Designing a minibinder against human Hikeshi

How does a small helical protein grip a surface that is part oily and part charged? Our site on human Hikeshi poses that problem: its strands and loops mix nonpolar side chains, which favor burial, with acidic ones, which are costly to take out of water.

Here is the target: MFGCLVAGRLVQTAAQQVAEDKFVFDLPDYESINHVVVFMLGTIPFPEGMGGSVYFSYPDSNGMPVWQLLGFVTNGKPSAIFKISGLKSGEGSQHPFGAMNIVRTPSVAQIGISVELLDSMAQQTPVGNAAVSSVDSFTQFTQKMLDNFYNFASSFAVSQAQMTPSPSEMFIPANVVLKWYENFQRRLAQNPLFW

And here is our 83-residue starting binder: SPIQEEFEKLMEEARELFYEALELYEKGDKEEALRLFRKAAELYEKAAELAKKNNDPESYKRAIRYAEFARRYAELIQRELEK

Folding the sequences together gives this model.
Amino acid sequence: MFGCLVAGRLVQTAAQQVAEDKFVFDLPDYESINHVVVFMLGTIPFPEGMGGSVYFSYPDSNGMPVWQLLGFVTNGKPSAIFKISGLKSGEGSQHPFGAMNIVRTPSVAQIGISVELLDSMAQQTPVGNAAVSSVDSFTQFTQKMLDNFYNFASSFAVSQAQMTPSPSEMFIPANVVLKWYENFQRRLAQNPLFW
Amino acid sequence: SPIQEEFEKLMEEARELFYEALELYEKGDKEEALRLFRKAAELYEKAAELAKKNNDPESYKRAIRYAEFARRYAELIQRELEK
């Protein structure tokens, strides 16, 4: 139903469904993650009048989960980019226990998606700084996302000798994906705002 | 308690039907998915009645929420089938 993408990593498409209306992705080594993309896989839409509230959860200095509302996905906006770097640095880690900064629980965070009524979602306020905020951050995220797309797409490339012909199937040569990737990468490096 | 045990049984049965309905919908079997979403909603509503009798407002709210969720999927699928 949902996908979760971190630039430079494989796409996650197997959310853990923890309730009829709740889905979770694990984010190992979350301290190295600056942005996360959440998107709908497209085969099962939200029911009419409903959408998804997207949360970020990380272990606090005591190992207890802290959940923060990042924003929303809907049938009309089926993907969103969230900045999480500012959310993991400030709130609970520096004051009572931050000066003694001790080895913490495993560095695994979570993305949670809760299916809710759109009217209920309209009354919620996401945490500040979760929106994509700067061109430099967006450019870095886009670079890592393009690397992930290329690695994913190229893992499905087949040689002509390995193909089983089907009259109704169409194939894209793998080098087309590489050419597009190199071209896009070069344009971003020359002008981060060309898009 | 017997009421609580019947509530848990209904919630589990409804959950199984709900997940099966999602699987069928994903595969494109819309008519069977519609039937199972409706049945899941009926069982969640029955569970909500038991929770109300048991003076358990949190279980009542959960069962009603899941019943509504299942019925909204049934309504979506019904409109798709009418096209």

Every structure and outcome that follows is a prediction from a structural model, unverified by experiment. Each candidate is made from the best design so far, which we call the parent sequence.

1. We begin with R71Q+R72K+E80Q, all in helix 3. The starting binder cannot be placed reliably on the target, so we have no earlier contacts to consult. Modeling suggests that the binder gains a great deal of affinity, and this candidate becomes the parent sequence. K72 lies against target P47 and M50, while Q71 and Q80 make no lasting contact. Lysine's hydrocarbon stem may suit that nonpolar patch, but the three mutations share the credit.

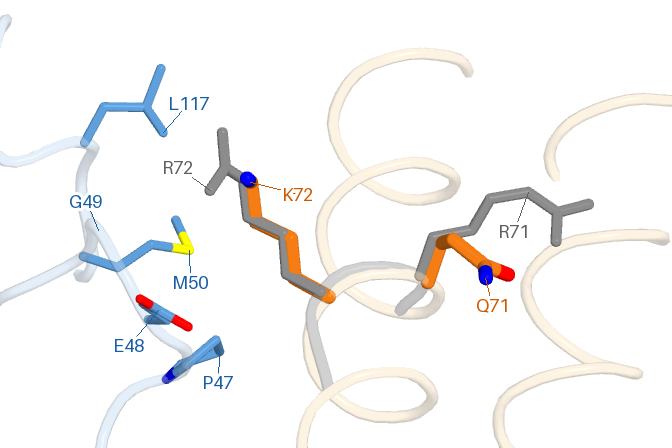
R72K and R71Q, with old side chains in gray, new ones in orange, and target residues including P47, M50 and L117 in blue. Throughout, dashed lines are the polar contacts of just the one model drawn; only those that persist from model to model count as bonds in the text.

2. Q4I+N54L+Q80E changes one residue in each helix, none engaged with the target. This variant is likely to bind about as well as the parent sequence, which we keep. The new side chains also stay unengaged, so the added hydrocarbon presumably buries nothing at the interface.

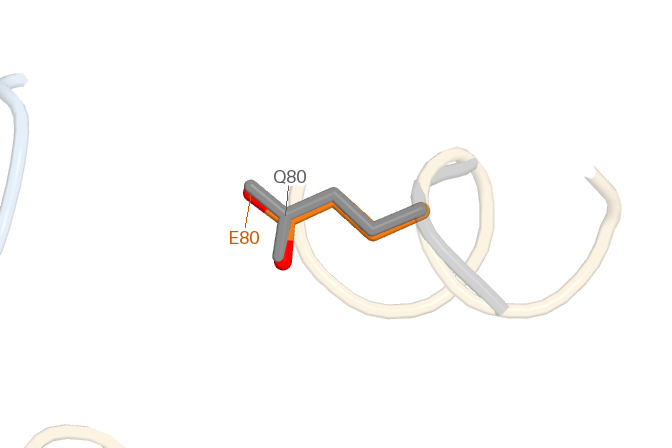
Q80E, with no target residue near enough to draw.

3. F18H+E26L alters helix 1, where F18 rests on target E20, and E26 touches target T43 and I44, hydrogen-bonding to the threonine. The computed result is far weaker binding, and we discard the pair. The binder no longer has a dependable placement. A more polar ring at 18, a lost hydrogen bond at 26, or both could be responsible.

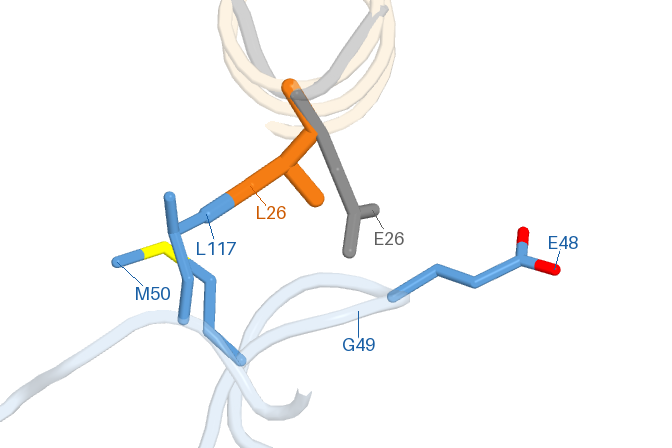
E26L, with the old binder laid onto the new pose, beside target E48, G49, M50 and L117.

4. E68K+Q71E+Q80E rearranges charge at helix 3 positions that lack stable target contacts. Modeling suggests a slight gain in affinity, and all three mutations go forward. None of the new residues engages the target either, so contacts leave the gain unexplained.

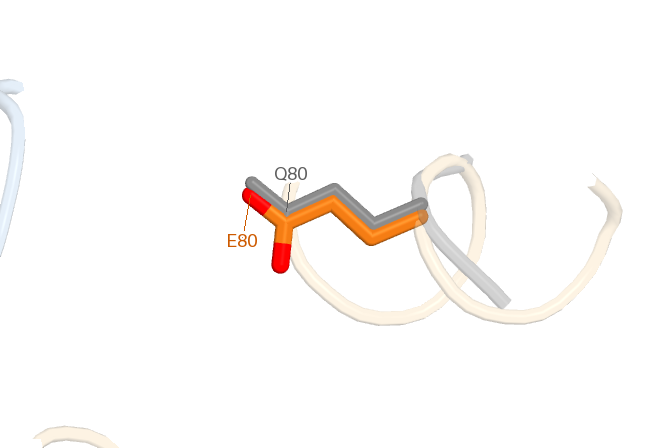
Q80E, with no target residue within drawing range.

5. K30R swaps one positive side chain for another at a noncontacting position in helix 2. The variant is likely to bind about as avidly as the parent sequence, which stands. R30 finds no partner. Binder K27 now reaches target S166, S168 and E169, apparently to little effect.

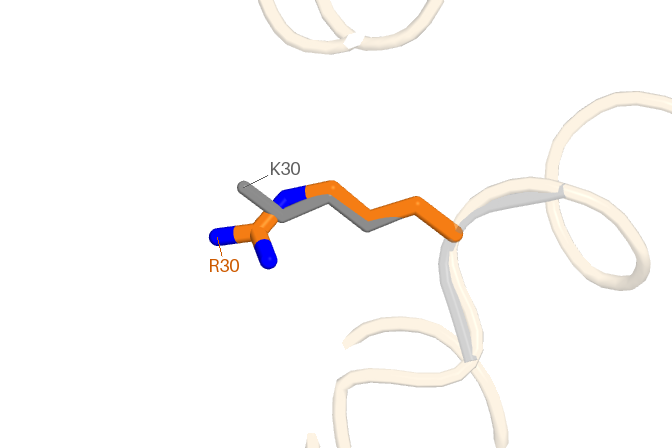
K30R, with the old binder laid onto the new pose and no target residue close enough to show.

6. E23R+R35E+I64K again changes a position in each helix, all without steady target partners. Binding is computed to be essentially unaltered, and we keep the parent sequence. The replacements remain free of the target. Binder K27 meets target P167, and binder E26 gains a backbone hydrogen bond with target S168 but approaches the like-charged E169, perhaps offsetting any benefit.

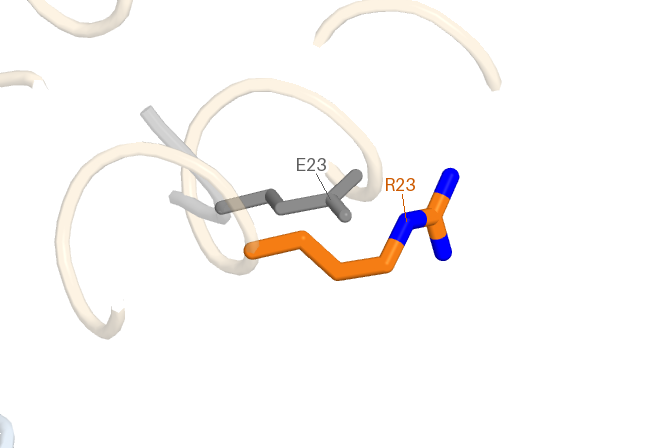
E23R, with no target residue near enough to appear.

7. In E23R+R38E+L76M, only L76 starts with a target contact, against P45. Modeling suggests that the binder retains its affinity, so the parent sequence stays. M76 sits on the same proline, and the other two remain unengaged. Either leucine or methionine seems able to cover that ring.

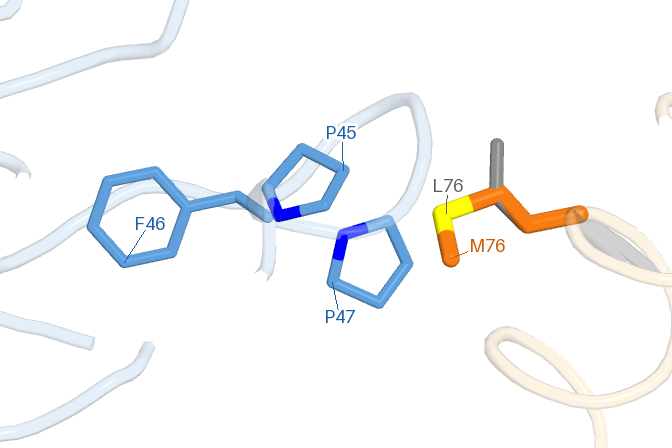
L76M beside target P45, F46 and P47.

8. Y19L replaces a helix 1 tyrosine that lies across target Q17, A19 and E20. The variant is expected to bind about as well as the parent sequence, and we keep tyrosine. Leucine reaches only Q17. Elsewhere, binder Y66 gains a hydrogen bond to target D21, and binder F69 leaves target E20. Target E48 loses its salt bridge with binder R79 and has binder E75 nearby. On balance, a smaller nonpolar residue appears adequate here.

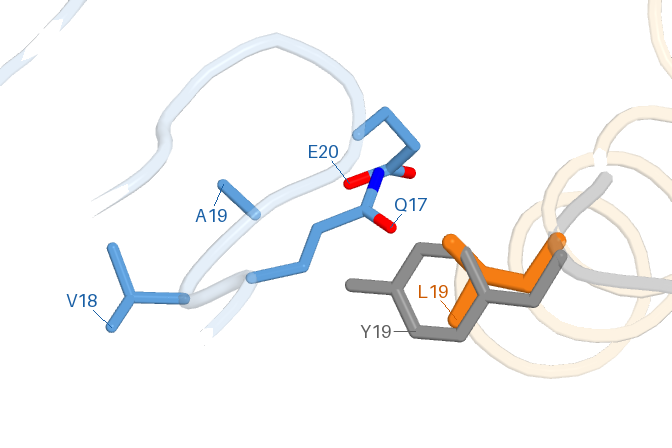
Y19L beside target Q17, V18, A19 and E20.

9. Now we take E23R alone, at a helix 1 position with no persistent target contact. Computed binding is about the same, and the parent sequence is unchanged. Arginine finds no partner either, which may be why reversing the charge matters so little.

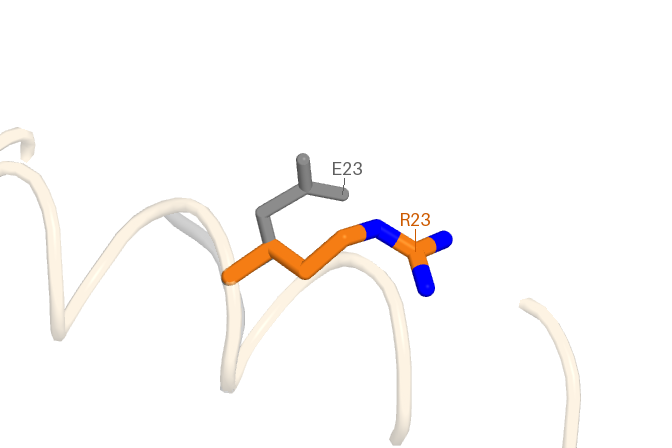
E23R, with no target residue in drawing range.

10. E23R+E71Q+L76M changes two noncontacting glutamates and the leucine on target P45. Modeling suggests that the binder gains affinity, and this becomes the parent sequence. M76 keeps the proline contact, while R23 and Q71 have no steady partners. Only E71Q separates this from candidate 7, so it makes the difference in this background. Removing negative charge might help against an acidic site, but the reverse mutation was part of candidate 4's slight gain, so the reason remains uncertain.

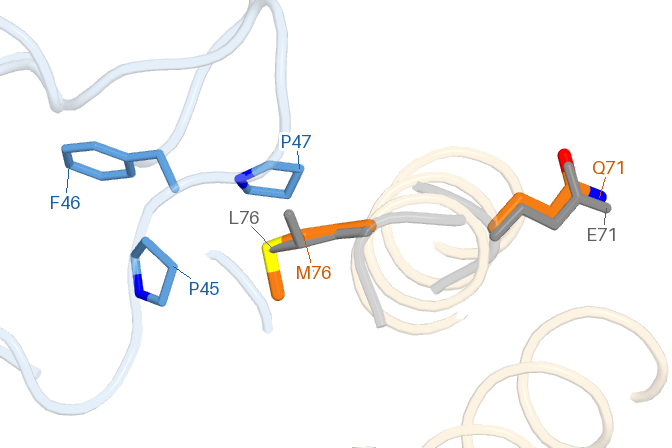
L76M and E71Q, with target P45, F46 and P47.

11. Y25M+F69K replaces two aromatic rings. Y25 in helix 1 covers target I44 and P45, and F69 in helix 3 nestles among target E20, D21, P47, M50 and V115. Computed binding is far weaker, and neither mutation is kept. M25 touches only I44. K69 still touches D21 and M50, forms salt bridges with target D21 and E116, and hydrogen-bonds to the V115 backbone, but sits near the positive target K22. Binder E26 also loses target T43, and binder Y73 trades target I44 for M1. The new polar bonds probably cannot repay the lost packing, though we cannot apportion the blame.

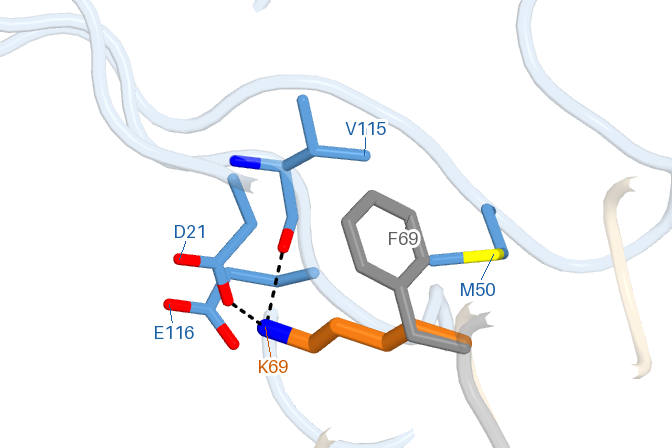
F69K, with the old binder laid onto the new pose, among target D21, M50, V115 and E116.

12. M11K+K68L+M76I alters two unengaged residues and the methionine resting on target P45. This variant is likely to bind far less avidly than the parent sequence, and we set it aside. K11 and L68 make no stable contact, while I76 loses the proline and merely grazes target F46 and E48. Isoleucine branches closer to the backbone than leucine and may fit poorly, although the other mutations could contribute.

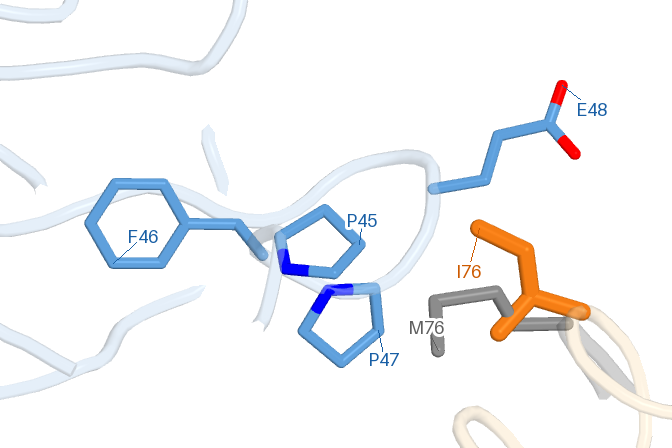
M76I beside target P45, F46, P47 and E48.

13. Y19Q returns us to the tyrosine spanning target Q17, A19 and E20. Modeling suggests that the binder loses affinity, so tyrosine stays. Glutamine hydrogen-bonds to Q17, and binder K72 picks up target L117. Since leucine was tolerated earlier while touching only Q17, nonpolar packing seems more valuable here than a hydrogen bond.

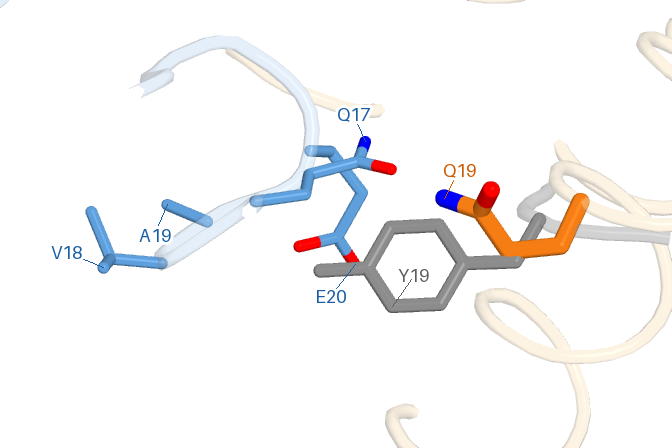
Y19Q beside target Q17, V18, A19 and E20.

14. M11K+R23E+K68E changes three residues with no lasting hold on the target. Computed binding is roughly unaltered, and the parent sequence stands. The replacements stay unengaged. Binder R65 loses both its salt bridge to target D21 and its proximity to the positive target K22, effects that may cancel. That M11K is tolerated here points suspicion in candidate 12 toward M76I or K68L.

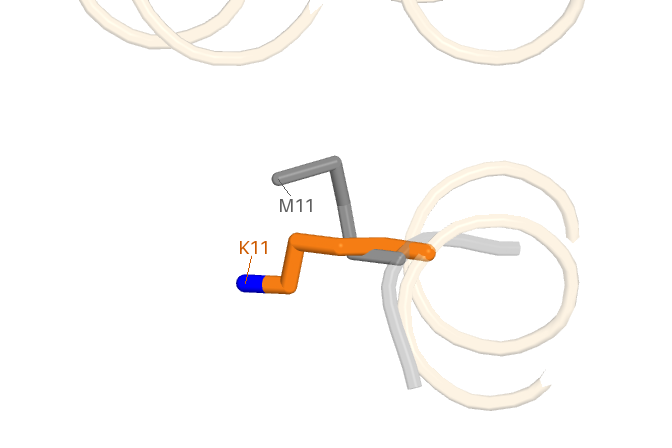
M11K, with no target residue close enough to draw.

The best design overall is candidate 10: SPIQEEFEKLMEEARELFYEALRLYEKGDKEEALRLFRKAAELYEKAAELAKKNNDPESYKRAIRYAKFAQKYAEMIQRELEK

It differs from the start by E23R+E68K+R71Q+R72K+L76M and is predicted to bind far better, through a confidently modelled interface.

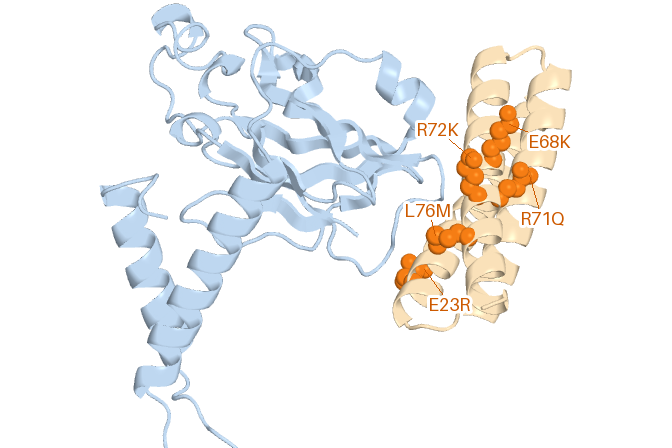
The final complex, with the target in pale blue, the binder in pale orange, and side chains that differ from the start as orange spheres.

So what does Hikeshi want? The predictions favor nonpolar cover from helices 1 and 3 over target I44, P45, P47 and M50. The binder supplies it with aromatic rings at 25, 69 and 73, leucine at 22, a lysine stem at 72, and methionine or leucine at 76. Binder F18, Y44 and Y66 gather around target E20, and binder position 19 does best with tyrosine or leucine against target Q17.

Polar partners complete the modelled interface. Binder E26 hydrogen-bonds to target T43, and binder R15, R65 and R79 pair with target E20, D21 and E48 respectively, though the latter two bridges appear dispensable.

The predictions disfavor glutamine at 19, replacing F18 and E26 together, giving up the rings at 25 and 69 together and, less certainly, isoleucine at 76. Mutations outside the interface usually matter little, though glutamine at 71 helps in one background. Above all, the predictions favor preserving broad packing over trading it for new polar bonds.